The target is the C-type lectin BfL-2-like protein from Branchiostoma, possibly a single domain of it.

Target sequence: MTCRKEGATLAMPKTEELDVALRDLVKTEGGNKQHWIGMEEKDRTWYWVDGSVVGDNGYEGWNPGEPTYYYRPPRCGQYWSGPTGYPMWDDEGCTRKMRGFICQHPPS

Starting minibinder: MKKLPNGIFSFQHPLEEKDGKEYFVVYVVQIKNGKIEILKKIAEEDEEEHERKTLEFIEESKKQ

Predicted structure:
Amino acid sequence: MTCRKEGATLAMPKTEELDVALRDLVKTEGGNKQHWIGMEEKDRTWYWVDGSVVGDNGYEGWNPGEPTYYYRPPRCGQYWSGPTGYPMWDDEGCTRKMRGFICQHPPS
Amino acid sequence: MKKLPNGIFSFQHPLEEKDGKEYFVVYVVQIKNGKIEILKKIAEEDEEEHERKTLEFIEESKKQ
Repeated sequence: MTCRKEGATLAMPKTEELDVALRDLVKTEGGNKQHWIGMEEKDRTWYWVDGSVVGDNGYEGWNPGEPTYYYRPPRCGQYWSGPTGYPMWDDEGCTRKMRGFICQHPPS
Repeated sequence: MKKLPNGIFSFQHPLEEKDGKEYFVVYVVQIKNGKIEILKKIAEEDEEEHERKTLEFIEESKKQ
């Protein structure tokens, strides 16, 4: 299942306000489970799925100590609550299963 | 002035199991004028039906 089949993209929480809103929903409505968001890593640079560079606007929402670059590429971004119990960004192998995901739908 | 952008988001859960059956679960959220509202939760055993219902609901929600 991908967001593209529904005319959407993975969510891009580029601002603190949007990021906090999505994190809170993952915690309260998403079972505090891992959810993919729309960021991918290439050569240690992170890109949103629209091609813009993560952090160029001055905001990054990584969990403390993330990204670790522990697993081999390709690496994707997810909400993960492991270190604090509250979801924030984490790097993870893109092929890992048993994650939810968040789609951002364009306005009509 | 609020910085929260308007939009519709769907939160697809990991595949869920209940009573020996697997379900595709989504909840649909609207952010509008700084307000966050959960519009609907859709759960189906059939992936195609889940996708169809989800898309129908989101498209209908955009007409408001």

Every structure and effect here is computed rather than measured, with outcomes drawn from comparing predicted interfaces.

## Trial 1

Is the binder with Lys3Asn + Phe11Tyr predicted to be stronger, weaker or unchanged?

Result: Essentially unchanged, so the starting design remains the baseline. Tyr11, on the binder's first strand, keeps phenylalanine's hydrophobic contacts with target Leu22, Leu25, Val26 and Ile102. New hydrogen bonds, from Tyr11 to the target's Leu22 backbone and from the Asn3 backbone to target Glu17, bring no evident gain.

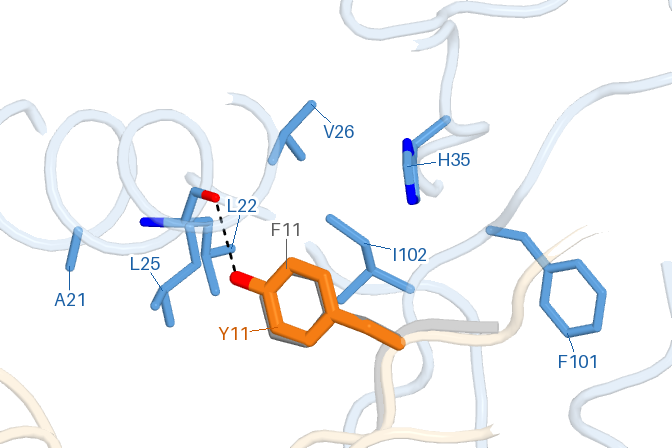
Phe11Tyr near target Leu22, Leu25, Val26 and Ile102, with the old side chain gray, the new one orange and target residues blue. Here and below, any dashes link polar atoms that lie close in one sampled model; the text goes by what most predictions agree on, which may be fewer bonds.

## Trial 2

Is Lys3Arg + Ser10Thr + His13Asp expected to worsen binding?

Result: No, to improve it, and this becomes the baseline. Thr10 keeps its backbone pairing with target Cys103, while its side chain moves from target His105 to touch and hydrogen-bond with Glu6. In the binder's loops, Asp13 trades target Glu29 and Gly30 for a hydrogen bond to His35, and Arg3 leaves target Glu17. No single substitution can take the credit.

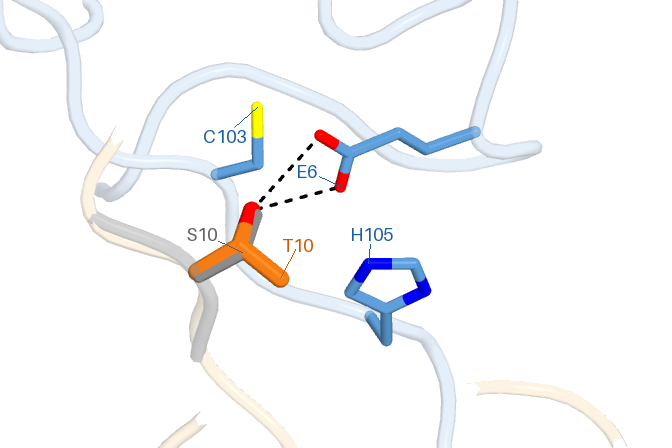
Ser10Thr near target Glu6, Cys103 and His105.

## Trial 3

Does the model regard Thr10Ser + Pro14Ile as beneficial?

Result: No, as detrimental. Serine still hydrogen-bonds to target Glu6 but, lacking threonine's methyl group, no longer rests against it. Ile14 abandons proline's seat among target Lys33, Met98, Arg99 and Gly100 for Gly30 and His35. Either loss could matter.

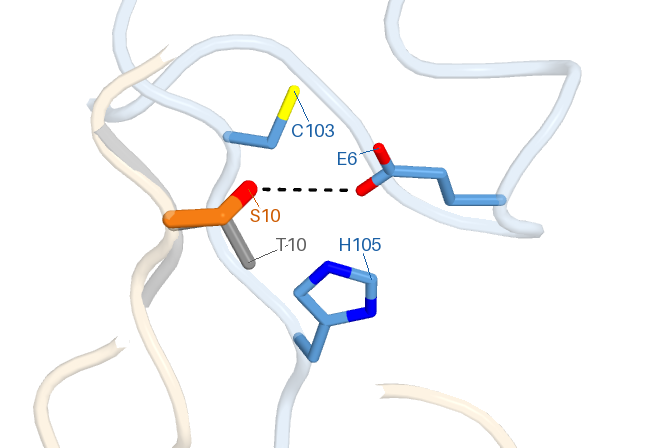
Thr10Ser near target Glu6, Cys103 and His105.

## Trial 4

Weaker or stronger in prediction: the binder with Leu4Phe + Phe11Leu + Thr54Ser?

Result: Weaker. Phe4 loses leucine's contacts with target Glu17 and Leu18, and Ser54, in the binder's helix, loses target Met1. Leu11 gains target Gly30 and His35 but misses Leu22. Thinner coverage of the target's helix probably contributes.

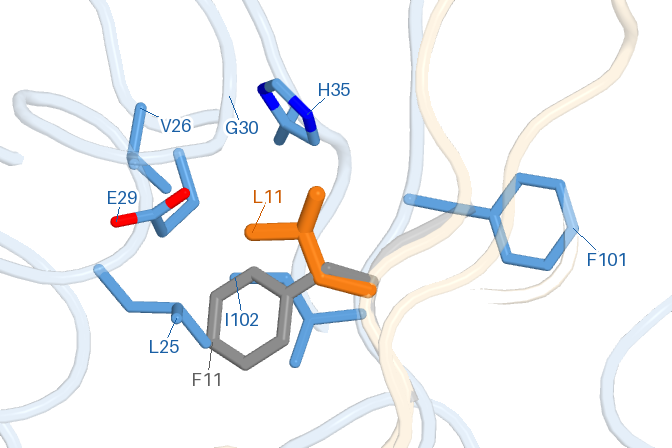
Phe11Leu near target Leu25, Val26, His35 and Ile102.

## Trial 5

Which direction does predicted binding move with Ile8Thr + Phe9Leu?

Result: Downward. Thr8 preserves the contacts with target His105. Leu9, however, keeps only target Gln104, giving up Ala11, Leu18 and Leu22, which suggests that this hydrophobic patch needs a ring's reach.

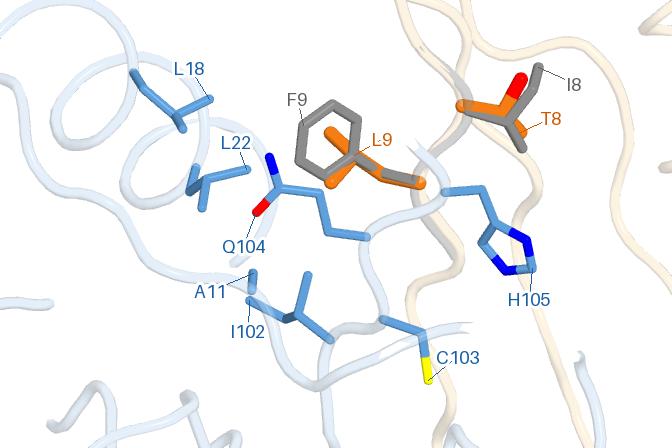
Ile8Thr + Phe9Leu near target Leu18, Leu22, Gln104 and His105.

## Trial 6

Stronger, weaker or no change: where does the prediction place Phe11Gln + Gln12Tyr + Tyr27Asn?

Result: Stronger, giving a new baseline. Tyr12 retains glutamine's links to target Glu6 and Phe101, spreads against Met1, Glu6 and Cys103, and adds a backbone hydrogen bond to His35. Gln11 hydrogen-bonds to target His35 but keeps only Leu25 of the hydrophobic cluster, and Asn27, on the third strand, merely grazes target Glu29. Tyrosine's broad surface plausibly outweighs those losses.

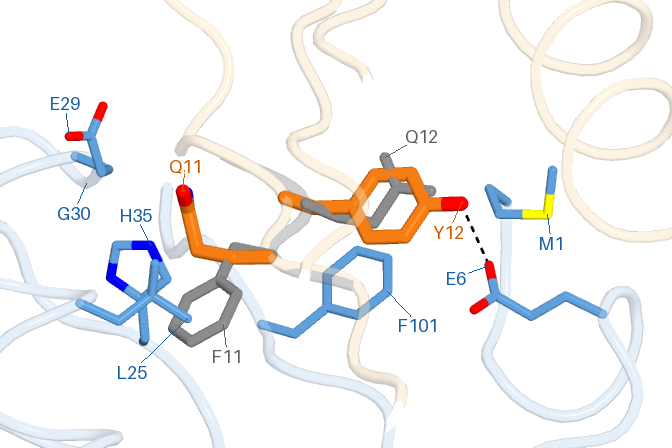
Phe11Gln + Gln12Tyr near target Met1, Glu6, Leu25, His35 and Phe101.

## Trial 7

Should we expect Gln11Ser + Tyr12Gln to bind worse?

Result: Yes, far worse. Short Ser11 loses the hydrogen bond to target His35, and Gln12 holds only target Phe101. The binder's helix also leaves target Met1. Neither strand position now has a large ring, a likely reason for the drop.

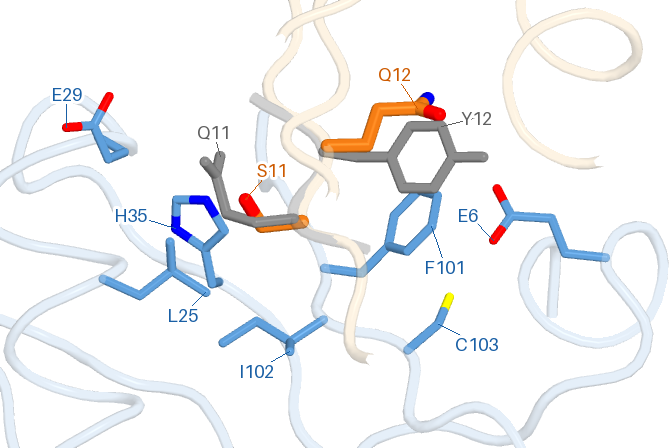
Gln11Ser + Tyr12Gln near target Glu6, Leu25, His35 and Phe101.

## Trial 8

Is Leu4Tyr + Tyr12Ile + Val29Phe predicted to be beneficial?

Result: No, highly detrimental. Ile12 stays with target Phe101 but loses Met1, Glu6, His35 and Cys103, so hydrophobicity alone seems insufficient here. Phe29 adds target Leu22 as binder Phe9 loses it, and Tyr4 only brushes target Pro107.

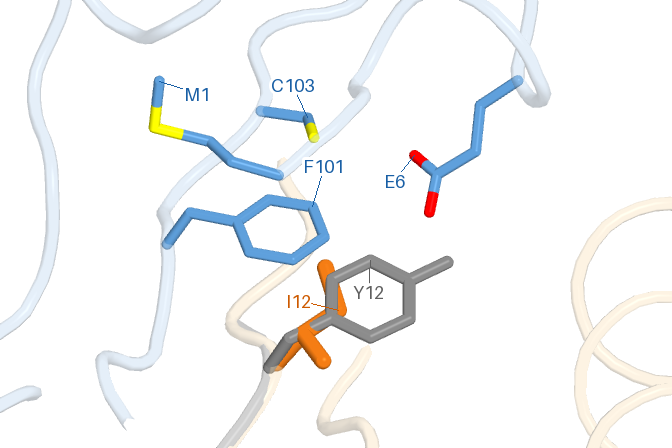
Tyr12Ile near target Met1, Glu6, Phe101 and Cys103.

## Trial 9

Does Gln11Leu + Glu47Asp + Lys62Tyr model as weaker or stronger?

Result: Much weaker. Leu11 swaps its hydrogen bond to target His35 for contacts with Glu29, His35 and Ile102. In the binder's helix, Asp47 loses a faint touch on target Met1, while Tyr62 gains target His105, Pro106 and Pro107. Binder Ile8, Thr10 and Tyr12 each give up some packing, but the contacts do not readily explain so large a drop.

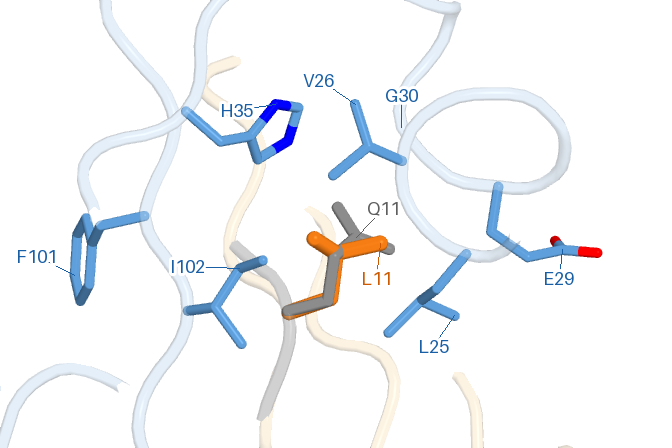
Gln11Leu near target Leu25, Glu29, His35 and Ile102.

## Trial 10

Which way does computed binding go with Leu4His + Tyr12Met + Glu51Leu?

Result: Sharply downward. Flexible Met12 retains only target Phe101. Leu51 touches target Lys5 and Glu6 but cannot form glutamate's salt bridge to Lys5, and the binder's helix loses target Met1. His4 scarcely reaches target Glu17. Both the lost ring and the lost charge may count.

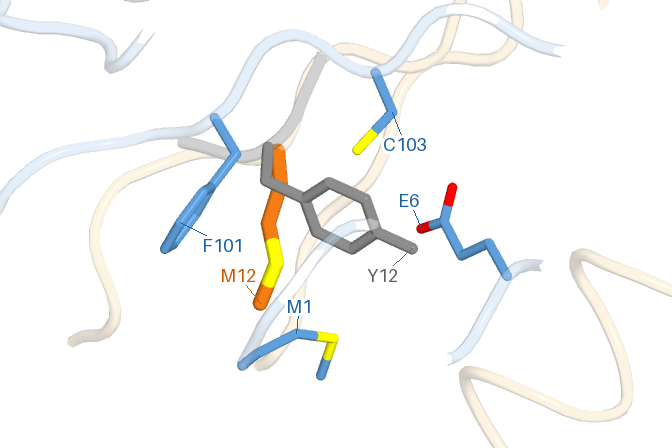
Tyr12Met near target Met1, Glu6, Phe101 and Cys103.

## Trial 11

Is Ile8Val + Phe9Tyr + Glu47Gln a predicted gain, a loss or neither?

Result: Neither, and the baseline stays. Val8 keeps target His105, and Gln47 remains marginal at target Met1. Tyr9 reproduces phenylalanine's contacts, including target Leu18, Leu22 and Ile102, supporting the idea that the ring is what matters.

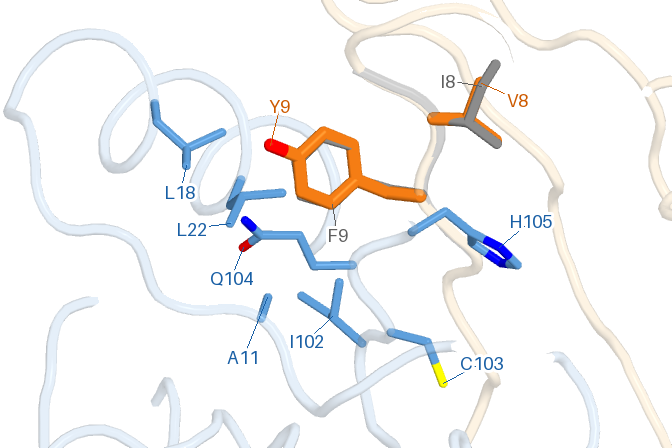
Ile8Val + Phe9Tyr near target Leu18, Leu22, Ile102 and His105.

## Trial 12

Will Gln11Phe + Glu44Ser bind worse, according to the model?

Result: No, better, and it becomes the baseline. Phe11 gives up the hydrogen bond to target His35 and again covers Leu22, Leu25, Val26 and Ile102, now with binder Tyr12 beside it. Binder Asn27 also gains a hydrogen bond to the target's Glu29 backbone. Position 44 makes no lasting contact either way, so burying the hydrophobic cluster is the likelier cause.

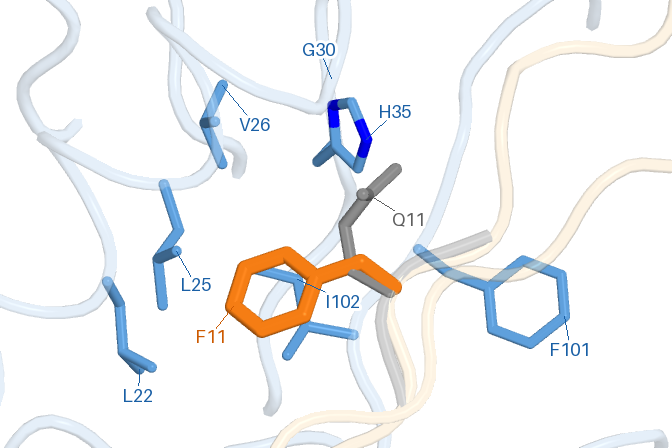
Gln11Phe near target Leu22, Leu25, Val26 and Ile102.

## Trial 13

Can Ile8Arg + Leu55Phe be expected to help binding?

Result: No, to harm it. Arg8 keeps the backbone pairing with target His105 but loses the side-chain contact that isoleucine, valine and threonine can all make. Phe55 loses leucine's contact with target Glu6. Larger side chains apparently fit these spots less well.

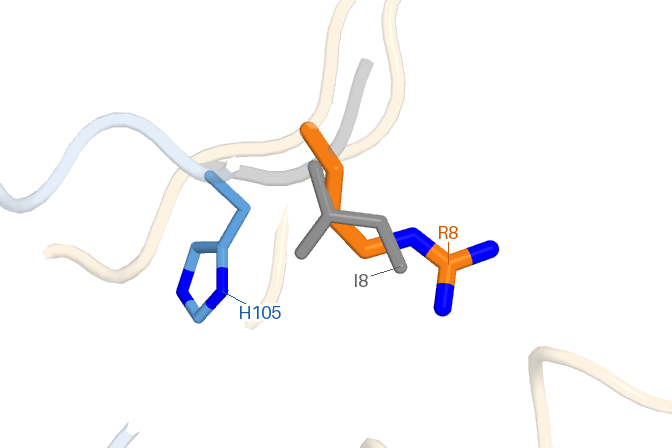
Ile8Arg beside target His105.

## Trial 14

Weaker or stronger, as modelled: Thr10Tyr + Leu15Trp?

Result: Far weaker. Tyr10 still pairs with target Cys103 but exchanges Glu6 for His105, which binder Ile8 no longer rests against. Trp15, in a loop, engages target Lys33 and Met98, while binder Glu16 loses its salt bridge to Lys33. The added bulk may displace better contacts.

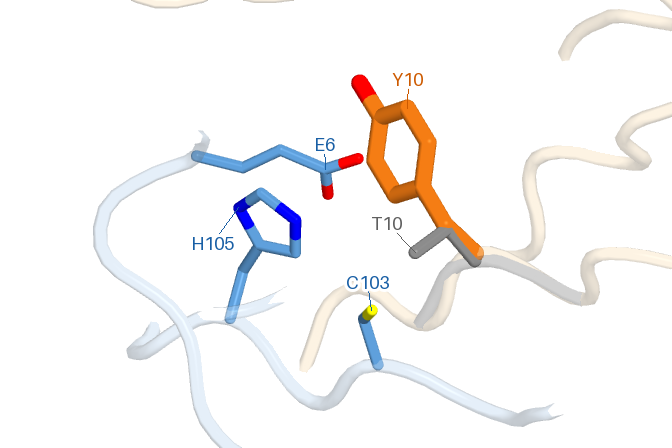
Thr10Tyr near target Glu6, Cys103 and His105.

## Trial 15

Where does predicted binding head with Asn6Asp + Tyr12Gln + Val26Ala?

Result: Downward. Gln12 keeps target Phe101 and the hydrogen bond to Glu6, but loses the packing against Glu6 and Cys103 and the bond to His35. Binder positions 6 and 26 have no stable target contact, which points toward position 12, although Ala26 could affect the fold.

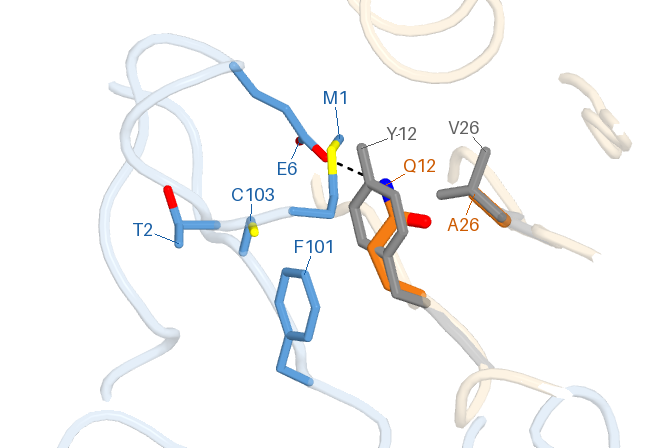
Tyr12Gln + Val26Ala with target Glu6, Phe101 and Cys103.

## Trial 16

Stronger, weaker or unchanged: what is predicted for Arg3Lys + Asn6Asp + Tyr12Gln?

Result: Weaker. Lys3 stays off the target, and Asp6 just skims target Pro107. This time Gln12 preserves the hydrogen bonds to target Glu6, His35 and Phe101, so the ring's missing surface against Glu6 and Cys103 looks like the important loss.

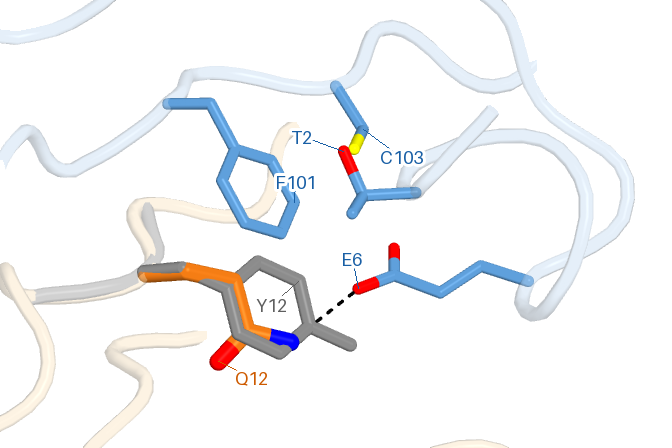
Tyr12Gln near target Glu6, Phe101 and Cys103.

## Trial 17

Is Tyr12Gln + Glu45Leu computed to bind worse?

Result: Yes, much worse. Gln12 again loses target Cys103 and His35, while loop position 45 has no lasting target contact before or after. The contacts do not explain why the drop exceeds that of trial 15.

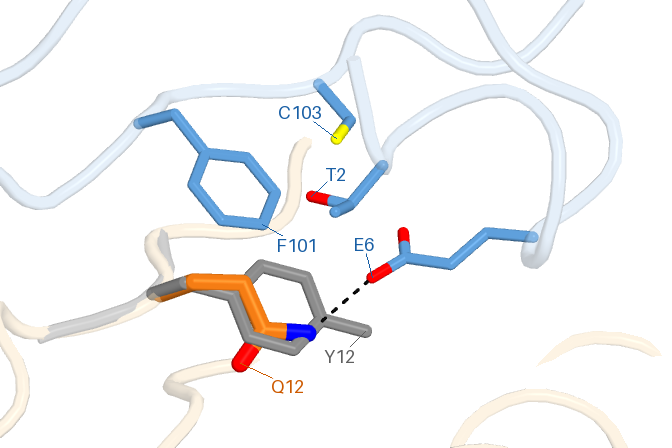
Tyr12Gln with target Thr2, Glu6, Phe101 and Cys103.

## Trial 18

Does the prediction count Asn6Asp + Tyr12Gln + Lys53Glu as beneficial?

Result: No, as strongly detrimental. Gln12 retains only target Phe101, losing even the hydrogen bond to Glu6. Asp6 hardly meets target Pro107, and Glu53 stays off the interface, so tyrosine's removal is again the main suspect.

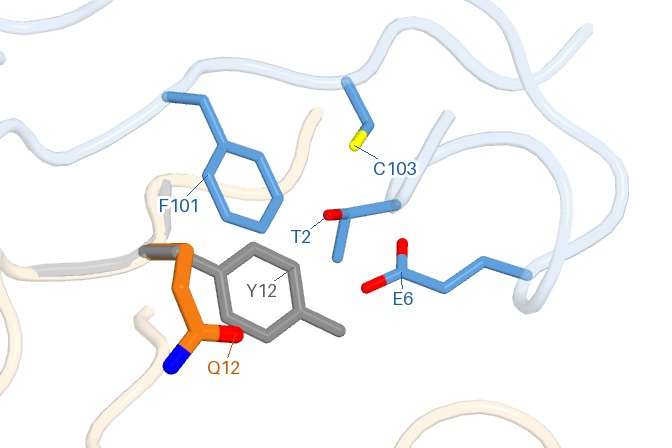
Tyr12Gln beside target Glu6, Phe101 and Cys103.

## Trial 19

Is the binder with Leu4Lys + Tyr12Ile + Pro14Asn predicted to be weaker or stronger?

Result: Far weaker. The binder's strand slips by one residue: Phe9 now pairs with target His105 and Phe11 with Cys103, while Ile12 enters the target's Leu25, Val26 and Ile102 cluster. Lys4 loses target Glu17 and Leu18, and Asn14 trades proline's seat for a hydrogen bond to target His35. The replaced residues may together have held the strand in register.

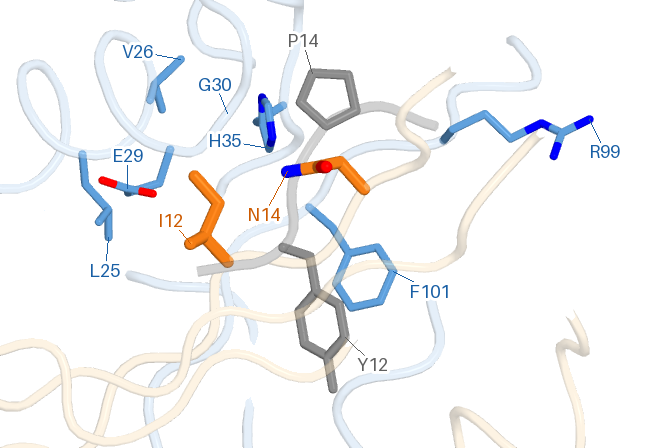
Tyr12Ile + Pro14Asn near target Leu25, Val26, His35 and Phe101, with the old binder laid onto the new pose.

## What the target wants

The best design comes from trial 12 and carries Lys3Arg + Ser10Thr + Gln12Tyr + His13Asp + Tyr27Asn + Glu44Ser. It is predicted to bind far better than the starting design, with a confidently modelled interface.

Final sequence: MKRLPNGIFTFYDPLEEKDGKEYFVVNVVQIKNGKIEILKKIASEDEEEHERKTLEFIEESKKQ

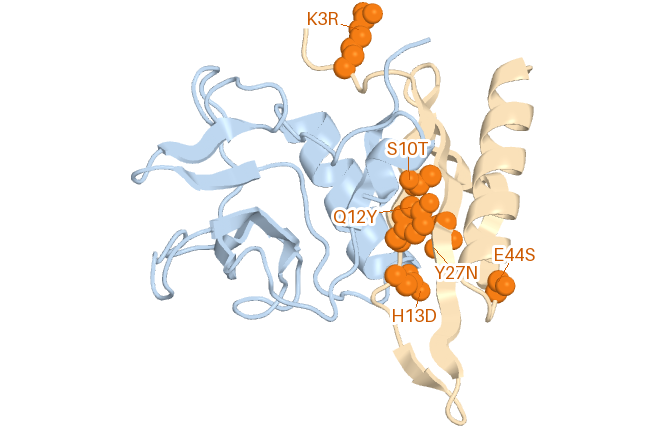
The final complex, with the target pale blue, the binder pale orange and side chains that differ from the start as orange spheres.

The predictions favor a binder strand whose positions 8, 10 and 12 pair with the backbone of target His105, Cys103 and Phe101. On one face, they favor aromatic rings at binder positions 9 and 11, covering target Leu18, Leu22, Leu25, Val26 and Ile102. On the other, they favor a compact branched residue at 8, threonine at 10 against target Glu6, and tyrosine at 12 across Glu6, Phe101 and Cys103. Around that strand, they favor keeping binder Leu4, Pro14 and Leu55, plus the salt bridges from binder Glu16 and Glu51 to target Lys33 and Lys5.

Since substitutions were always made in groups, each preference is an inference. The predictions argue against leucine at 9 or 11, arginine at 8, bulk at 10 and, most consistently, replacing Tyr12 with glutamine, isoleucine or methionine.